The starting design is a 65-residue minibinder that lays two helices against a helical stretch, and an adjoining loop, of the bacterial transcription elongation factor GreA.

The target sequence is: MEKIQLTRAGYKKIIKELEILSRVERPMVVRELLDAAQEGRLERNQDFQSALAHRQRLEKRIRQLQQILANAEVLVGSNLPPTKVRFNSRLRIVNLSNGQEQEFILVSAVEADAGRGHLSISSPLGRALLGRRLGDCIQVQTPGGLRSYRILEIRMEEI

The starting binder sequence is: SEEEEGEAFFNKYDEKMEAINAKYPDAAQGKGTKALKKEQKAENKKVLKGFEKLIKERKERRAAQ

Computed backbone of the complex, before any changes:
């Protein structure tokens, strides 16, 4: 069976949906069926047939979710710091000349805003950081000379 | 509870319908001959009529309480 790769958040979301379907939706649909069946003549009873179709869709969805969970591979790396700097990485770096630490998120040039801690990937510093690993030292050429930094922390922003 | 009894009731209905589908696999998929499709439909109808009877009996028992 093919494994289904899920984030931890995705896995929790499926668990929650399965609980709602099983504990809330299923009893409601059974009540609909019983209420509709009170009129009898089930083969020709449109309310009963509609409720039966609703139950069939519900049970199919439940089986699909159960199958997803049974074949799920929760990505361990979704809870661990990434190994490389990439788009939307939150970084902490230190200037090796003066010991000052900076923290920012790498974003596209359109989203860049130094006042909000958003560094463009197209900036000299951003280009030098992209693809580097935790603990790496980088050098950036500036008009004031060569600046050296070390990557202290890499995180992904979660939504 | 009534919802738990109903759930068990319709689970049994599903078991019977699945058994019929397994007996007529081509007809259940829209394949097969007219005769096989008619047989499957007759079996489905028997199950539904049996459930009509059970629902009626349940209704009568609950009304007598």
């Amino acid at each position: 069976m093919e494994k289904i790769q899920l984030t931890r958040a995705g896995y929790k979301k499926i668990i929650k949906e399965l609980e709602i379907l099983s504990r809330v939706e299923r009893p409601m649909v059974v009540r609909e069926l019983l209420d509709a069946a009170q009129e009898g003549r089930l083969e020709r009873n449109q309310d009963f047939q509609s409720a039966l179709a609703h139950r069939q869709r519900l049970e199919k969805r439940i089986r699909q979710l159960q199958q997803i969970l049974a074949n799920a591979e929760v990505l361990v790396g979704s809870n661990l710091p990434p190994t490389k700097v990439r788009f939307n990485s939150r970084l902490r770096i230190v200037n090796l000349s003066n010991g000052q630490e900076q923290e920012f998120i790498l974003v596209s040039a359109v989203e860049a805003d130094a006042g909000r801690g958003h560094l463009s990937i197209s900036s000299p510093l951003g280009r030098a950081l992209l693809g580097r690993r935790l603990g790496d030292c980088i050098q950036v050429q500036t008009p004031g000379g060569l600046r050296s930094y070390r990557i202290l922390e890499i995180r992904m922003e979660e939504i | 509870s009534e919802e738990e009894e109903g759930e068990a009731f319709f689970n049994k209905y599903d078991e019977k319908m699945e058994a019929i589908n397994a007996k007529y696999p081509d007809a259940a998929q829209g394949k097969g001959t007219k005769a096989l499709k008619k047989e499957q439909k007759a079996e489905n109808k028997k199950v539904l009529k049996g459930f009509e009877k059970l629902i009626k009996e349940r209704k009568e028992r609950r009304a007598a309480q």

All structures and effects are computed rather than measured, each effect coming from a comparison of predicted interfaces.

On the binder's first helix, Phe10 rests against target Leu33, Leu34, Phe48 and Arg55, while Glu3, Glu7 and Asp14 form salt bridges with target Arg31, Arg26 and Arg55, respectively. On its second helix, Lys45, Leu48 and Glu52 meet the target loop from Arg41 to Glu43, and Ile55 and Arg58 reach target Ala37 and Leu34. Each mutant is compared with the parent sequence, meaning the best design at that point.

With Y13S, the binder is predicted to end up binding about as well as before. Binder Tyr13 lies against target Leu52, whereas serine holds no lasting contact. Other contacts are both gained and lost, and the ring appears dispensable. The parent sequence is kept.

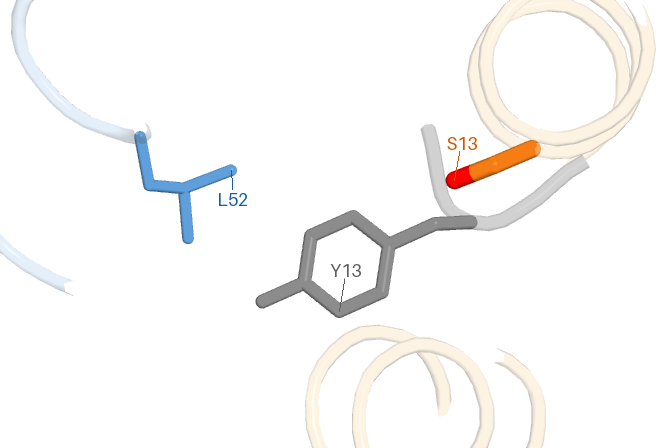
Y13S beside target Leu52, with the old side chain in gray, the new one in orange and the target residue in blue. Each close-up shows one of several predicted models, with close polar atoms joined by dashes; a bond that most other predictions lack is treated as absent in the text.

L48I, within the binding region of the second helix, has a neutral influence on predicted binding. Both isomers sit against target Leu42 and Glu43, suggesting that either branching pattern serves. The binder keeps Leu48.

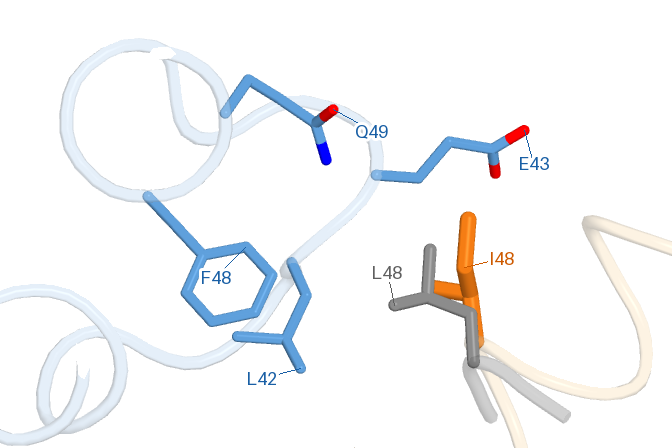
L48I with target Leu42, Glu43, Phe48 and Gln49.

The computed effect of N11Y, judged against the parent sequence, is neutral. Asn11, on the binder's first helix, hydrogen-bonds to target Arg55, which tyrosine only grazes. The bond seems to contribute little, perhaps because binder Asp14 also engages that arginine. The replacement is not retained.

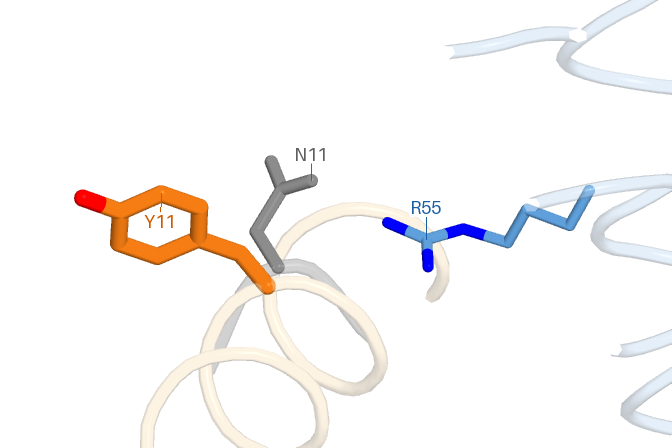
N11Y with target Arg55.

Mutant E3V shows a gain in predicted affinity. Binder Glu3 touches target Pro27 and pairs with Arg31; valine gives up the salt bridge and nestles against both Pro27 and Val30. A compact nonpolar group plausibly suits this hydrophobic patch better than a charged one, although contacts also shift elsewhere: binder Phe10 takes over target Leu52 from Tyr13, and binder Phe51 takes over target Leu34 from Phe10. This mutant becomes the parent sequence.

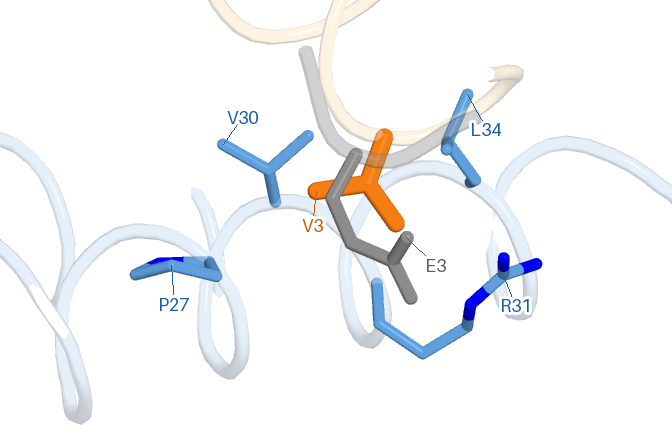
E3V with target Pro27, Val30, Arg31 and Leu34.

In this new background, L48I probably makes no difference to modelled binding. Binder Leu48 now reaches target Phe48 as well as Leu42 and Glu43. Isoleucine keeps only the loop contacts, at no evident cost, and leucine stays.

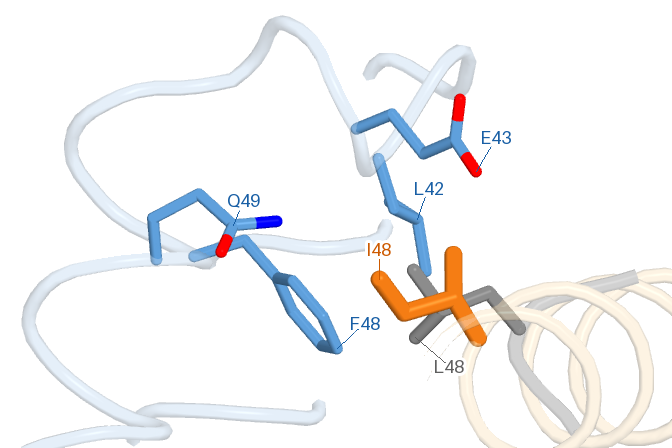
L48I in the Val3 binder, with target Leu42, Glu43, Phe48 and Gln49.

As for F51L, the binder is expected to bind worse. Phe51, on its second helix, fits among target Leu34, Ala37, Leu42 and Phe48, and leucine fails to reach Leu34. Binder Val3 also loses target Val30, and binder Glu52 its hydrogen bond to the target Leu42 backbone. This hydrophobic surface seems to need the breadth of the ring, which is kept.

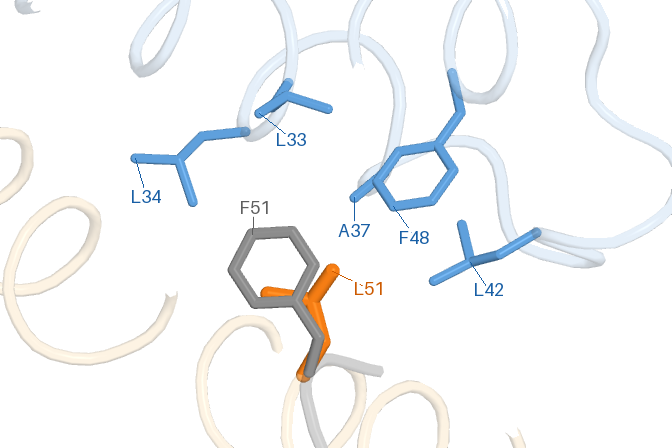
F51L with target Leu33, Leu34, Ala37, Leu42 and Phe48.

I55V, a turn farther along the same binding face, is predicted to favor binding. Isoleucine touches target Ala37, while valine, shorter by one carbon, touches both Ala37 and Gln38. The smaller side chain may let the helices settle together more comfortably, despite the loss of a hydrogen bond from binder Lys59 to the target Gln38 backbone. I55V is carried forward.

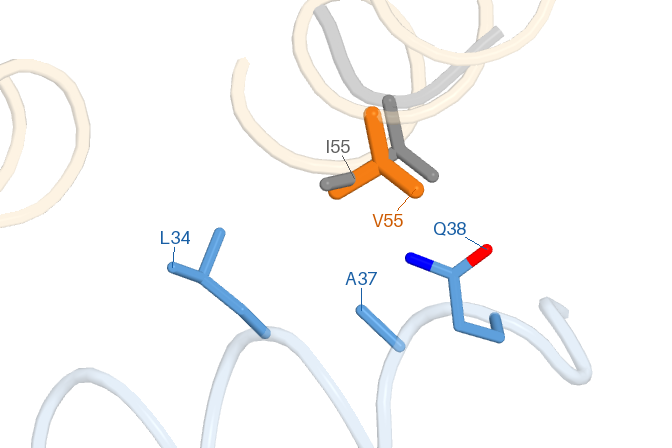
I55V with target Leu34, Ala37 and Gln38.

Judged against the parent sequence, the effect of V3P is a large reduction in predicted binding. Proline loses the hold that valine has on target Pro27 and Val30, and a salt bridge from binder Glu2 to target Arg31 disappears too. Because proline constrains the backbone and lacks an amide hydrogen, it may alter the shape or placement of the start of the first helix. The binder keeps Val3.

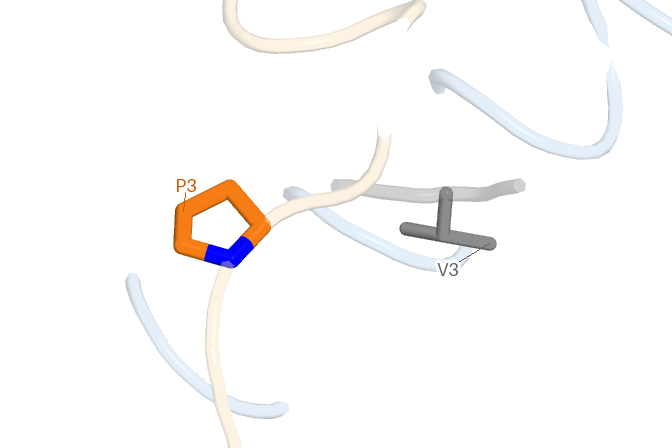
V3P, with the old binder laid onto the new pose and no target residue near enough to be drawn.

Mutant Y13N is on a par with the parent sequence in predicted affinity. By now binder Tyr13 has no persistent partner on the target, and asparagine finds none. A hydrogen bond from the binder Phe10 backbone to target Arg55 is lost without apparent penalty, and tyrosine remains.

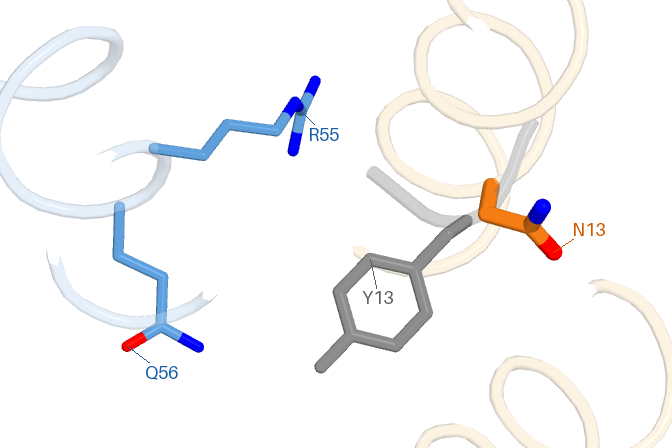
Y13N with target Arg55 and Gln56.

R58Q probably improves binding, according to the prediction. Arg58, late in the binder's second helix, no longer holds a stable contact, and glutamine merely brushes target Leu34. The benefit may be indirect: binder Lys59 now leans on target Gln38 and binder Arg62 hydrogen-bonds to it, though binder Glu2 loosens from target Leu34. Removing a long, positive side chain may free its like-charged neighbors to reposition. R58Q joins the parent sequence.

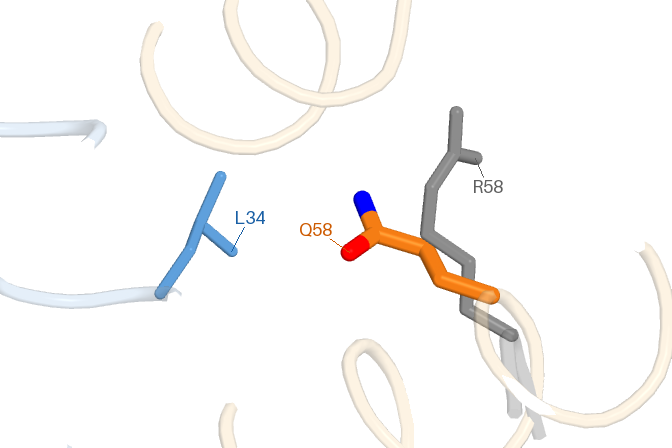
R58Q with target Leu34.

With E7Q, the modelled binder ends up binding about as well as before. Glu7, on its first helix, now lies against target Val30, and glutamine keeps that contact while adding Arg26. The negative charge appears unnecessary here, but removing it brings no advantage, so the parent sequence stands.

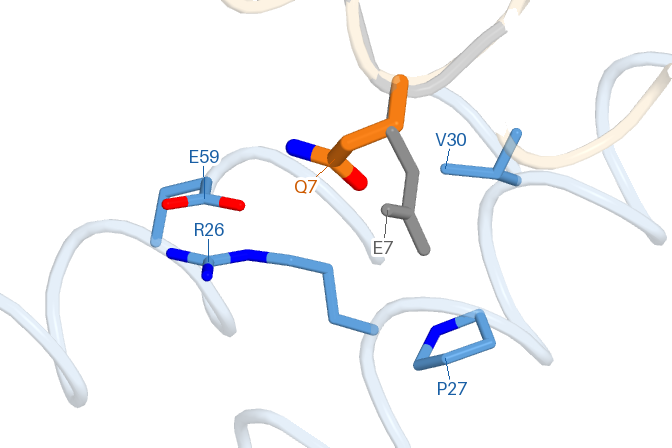
E7Q with target Arg26, Pro27, Val30 and Glu59.

V47M, in the binder's second helix, favors computed binding to the target. Valine makes no consistent contact, whereas methionine extends to target Leu52. Its long, flexible, nonpolar side chain presumably bridges a gap that valine cannot, enlarging the hydrophobic interface. Although the salt bridge from binder Glu2 to target Arg31 is lost, the replacement is carried forward.

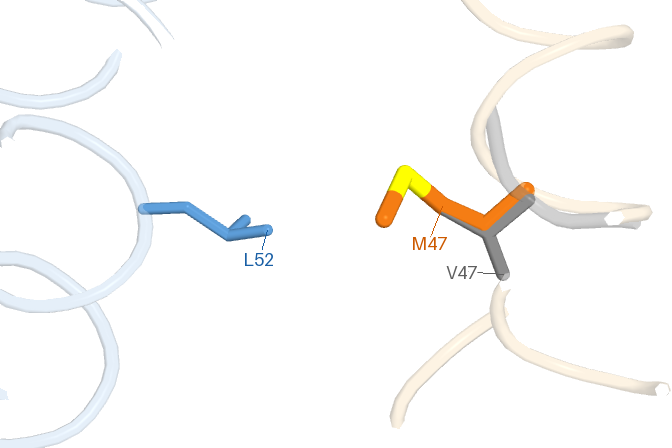
V47M with target Leu52.

The effect of A28P on predicted binding is neutral. The position lies in the binder's connecting loop, where neither residue engages the target, which may explain why proline is tolerated. Alanine is retained.

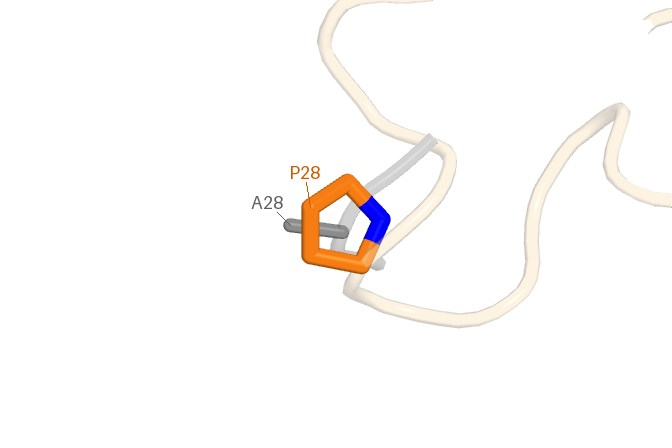
A28P, with no target residue close enough to be drawn.

Mutant V55N shows a loss of predicted affinity. Binder Val55 fits against target Ala37 and Gln38; asparagine still touches Ala37 and forms hydrogen bonds to its backbone and to Gln38. An amide must shed water to enter an interface, and the new bonds may not repay that cost. Valine stays.

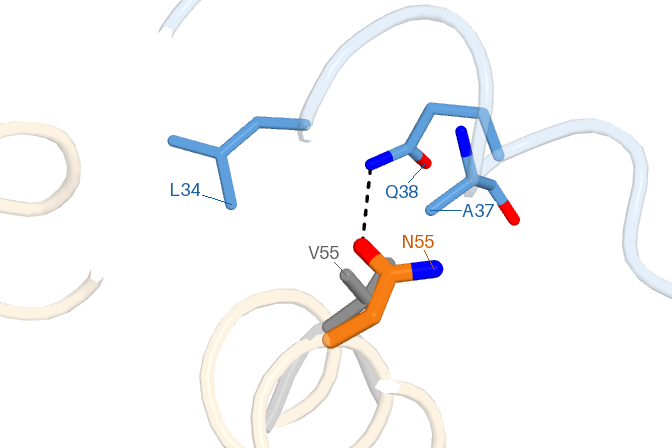
V55N with target Leu34, Ala37 and Gln38.

E2L probably makes no difference to computed binding. At the binder's amino-terminal end, glutamate and leucine alike only skim target Leu34. Added hydrophobicity seems of little use where the side chain is barely in reach, and the replacement is dropped.

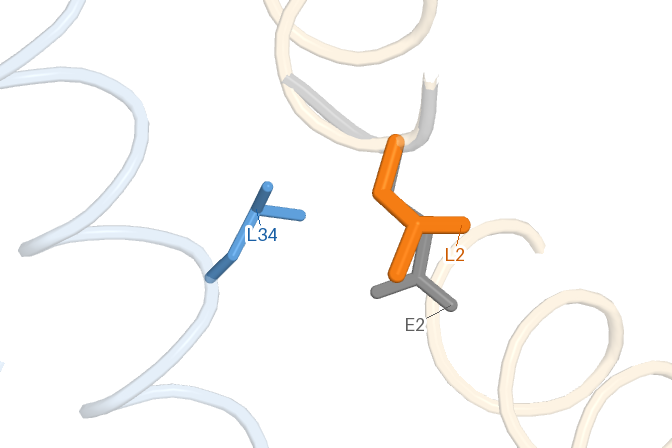
E2L with target Leu34.

As for E52Y, the binder is predicted to bind about as well as before. Binder Glu52 rests on target Leu42 and hydrogen-bonds to its backbone, while tyrosine lies against target Gly40 instead. Binder Glu2 regains target Arg31, but binder Phe51 and Lys59 lose their packing against target Leu42 and Gln38, respectively. These changes may offset one another, and glutamate is kept.

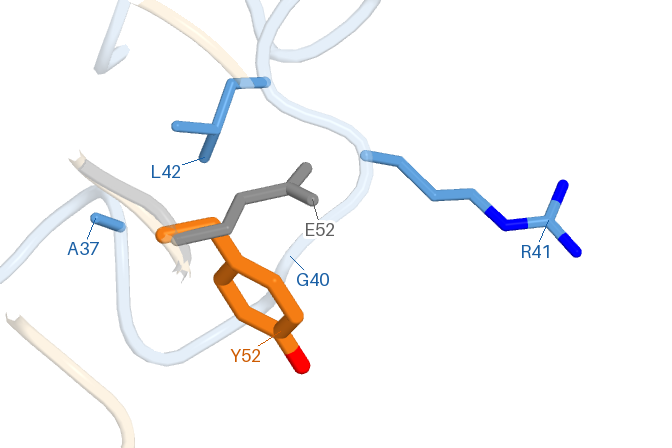
E52Y with target Ala37, Gly40, Arg41 and Leu42.

E7Q, within the binding region of a binder that now carries Met47, has a neutral influence on predicted binding. Glutamine again adds target Arg26 to the existing Val30 contact without benefit, and the parent sequence is unchanged.

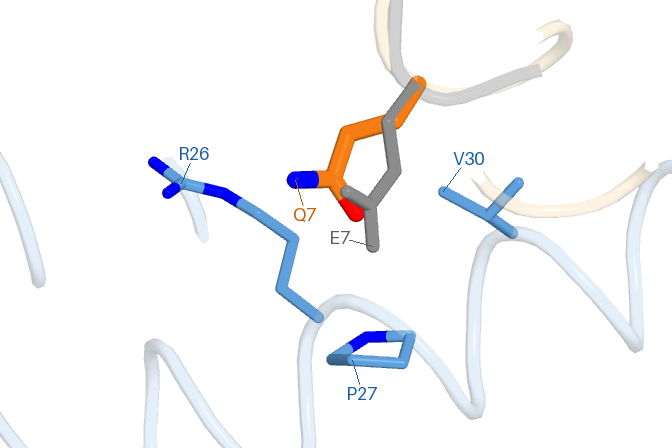
E7Q in the Met47 binder, with target Arg26, Pro27 and Val30.

The best design of the series combines E3V, V47M, I55V and R58Q. It is predicted to bind far better than the starting design, and its interface is modelled with confidence.

Its sequence is: SEVEEGEAFFNKYDEKMEAINAKYPDAAQGKGTKALKKEQKAENKKMLKGFEKLVKEQKERRAAQ

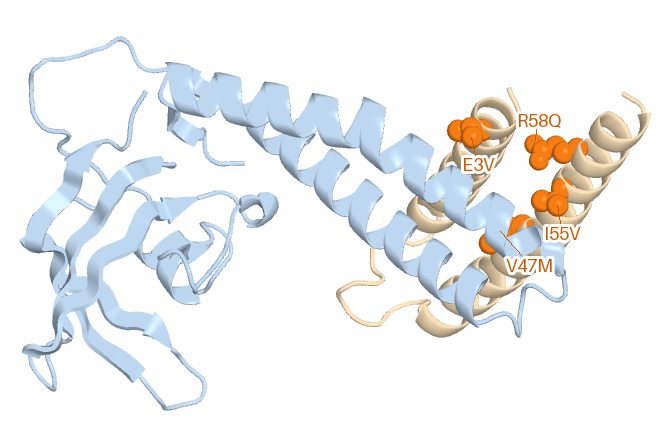
The whole final complex, with the target in pale blue, the binder in pale orange and the side chains that differ from the start as orange spheres.

Against this face of GreA, the predictions favor a nonpolar core of well-matched side chains. Aromatic rings occupy binder positions 10 and 51, the first meeting target Leu33, Leu52 and Arg55, the second spanning target Leu33, Leu34, Ala37, Leu42 and Phe48. Around them, the binder does best with valine at position 3 for target Pro27 and Val30, valine at 55 for target Ala37 and Gln38, and the longer methionine at 47 for target Leu52. Leucine and isoleucine serve alike at 48, and glutamine is preferred to arginine at 58.

Polar contacts border this core: binder Asp14 pairs with target Arg55, albeit close to the like-charged target Glu59, and binder Lys59 and Arg62 hydrogen-bond to target Gln38. Their roles, like that of binder Phe10, are inferred from the modelled structure alone. Binder positions 2, 7, 11, 13, 28 and 52 tolerate the replacements tried. What the predictions disfavor is shrinking the ring at 51 to leucine, placing polar asparagine at 55 and, above all, putting proline at 3.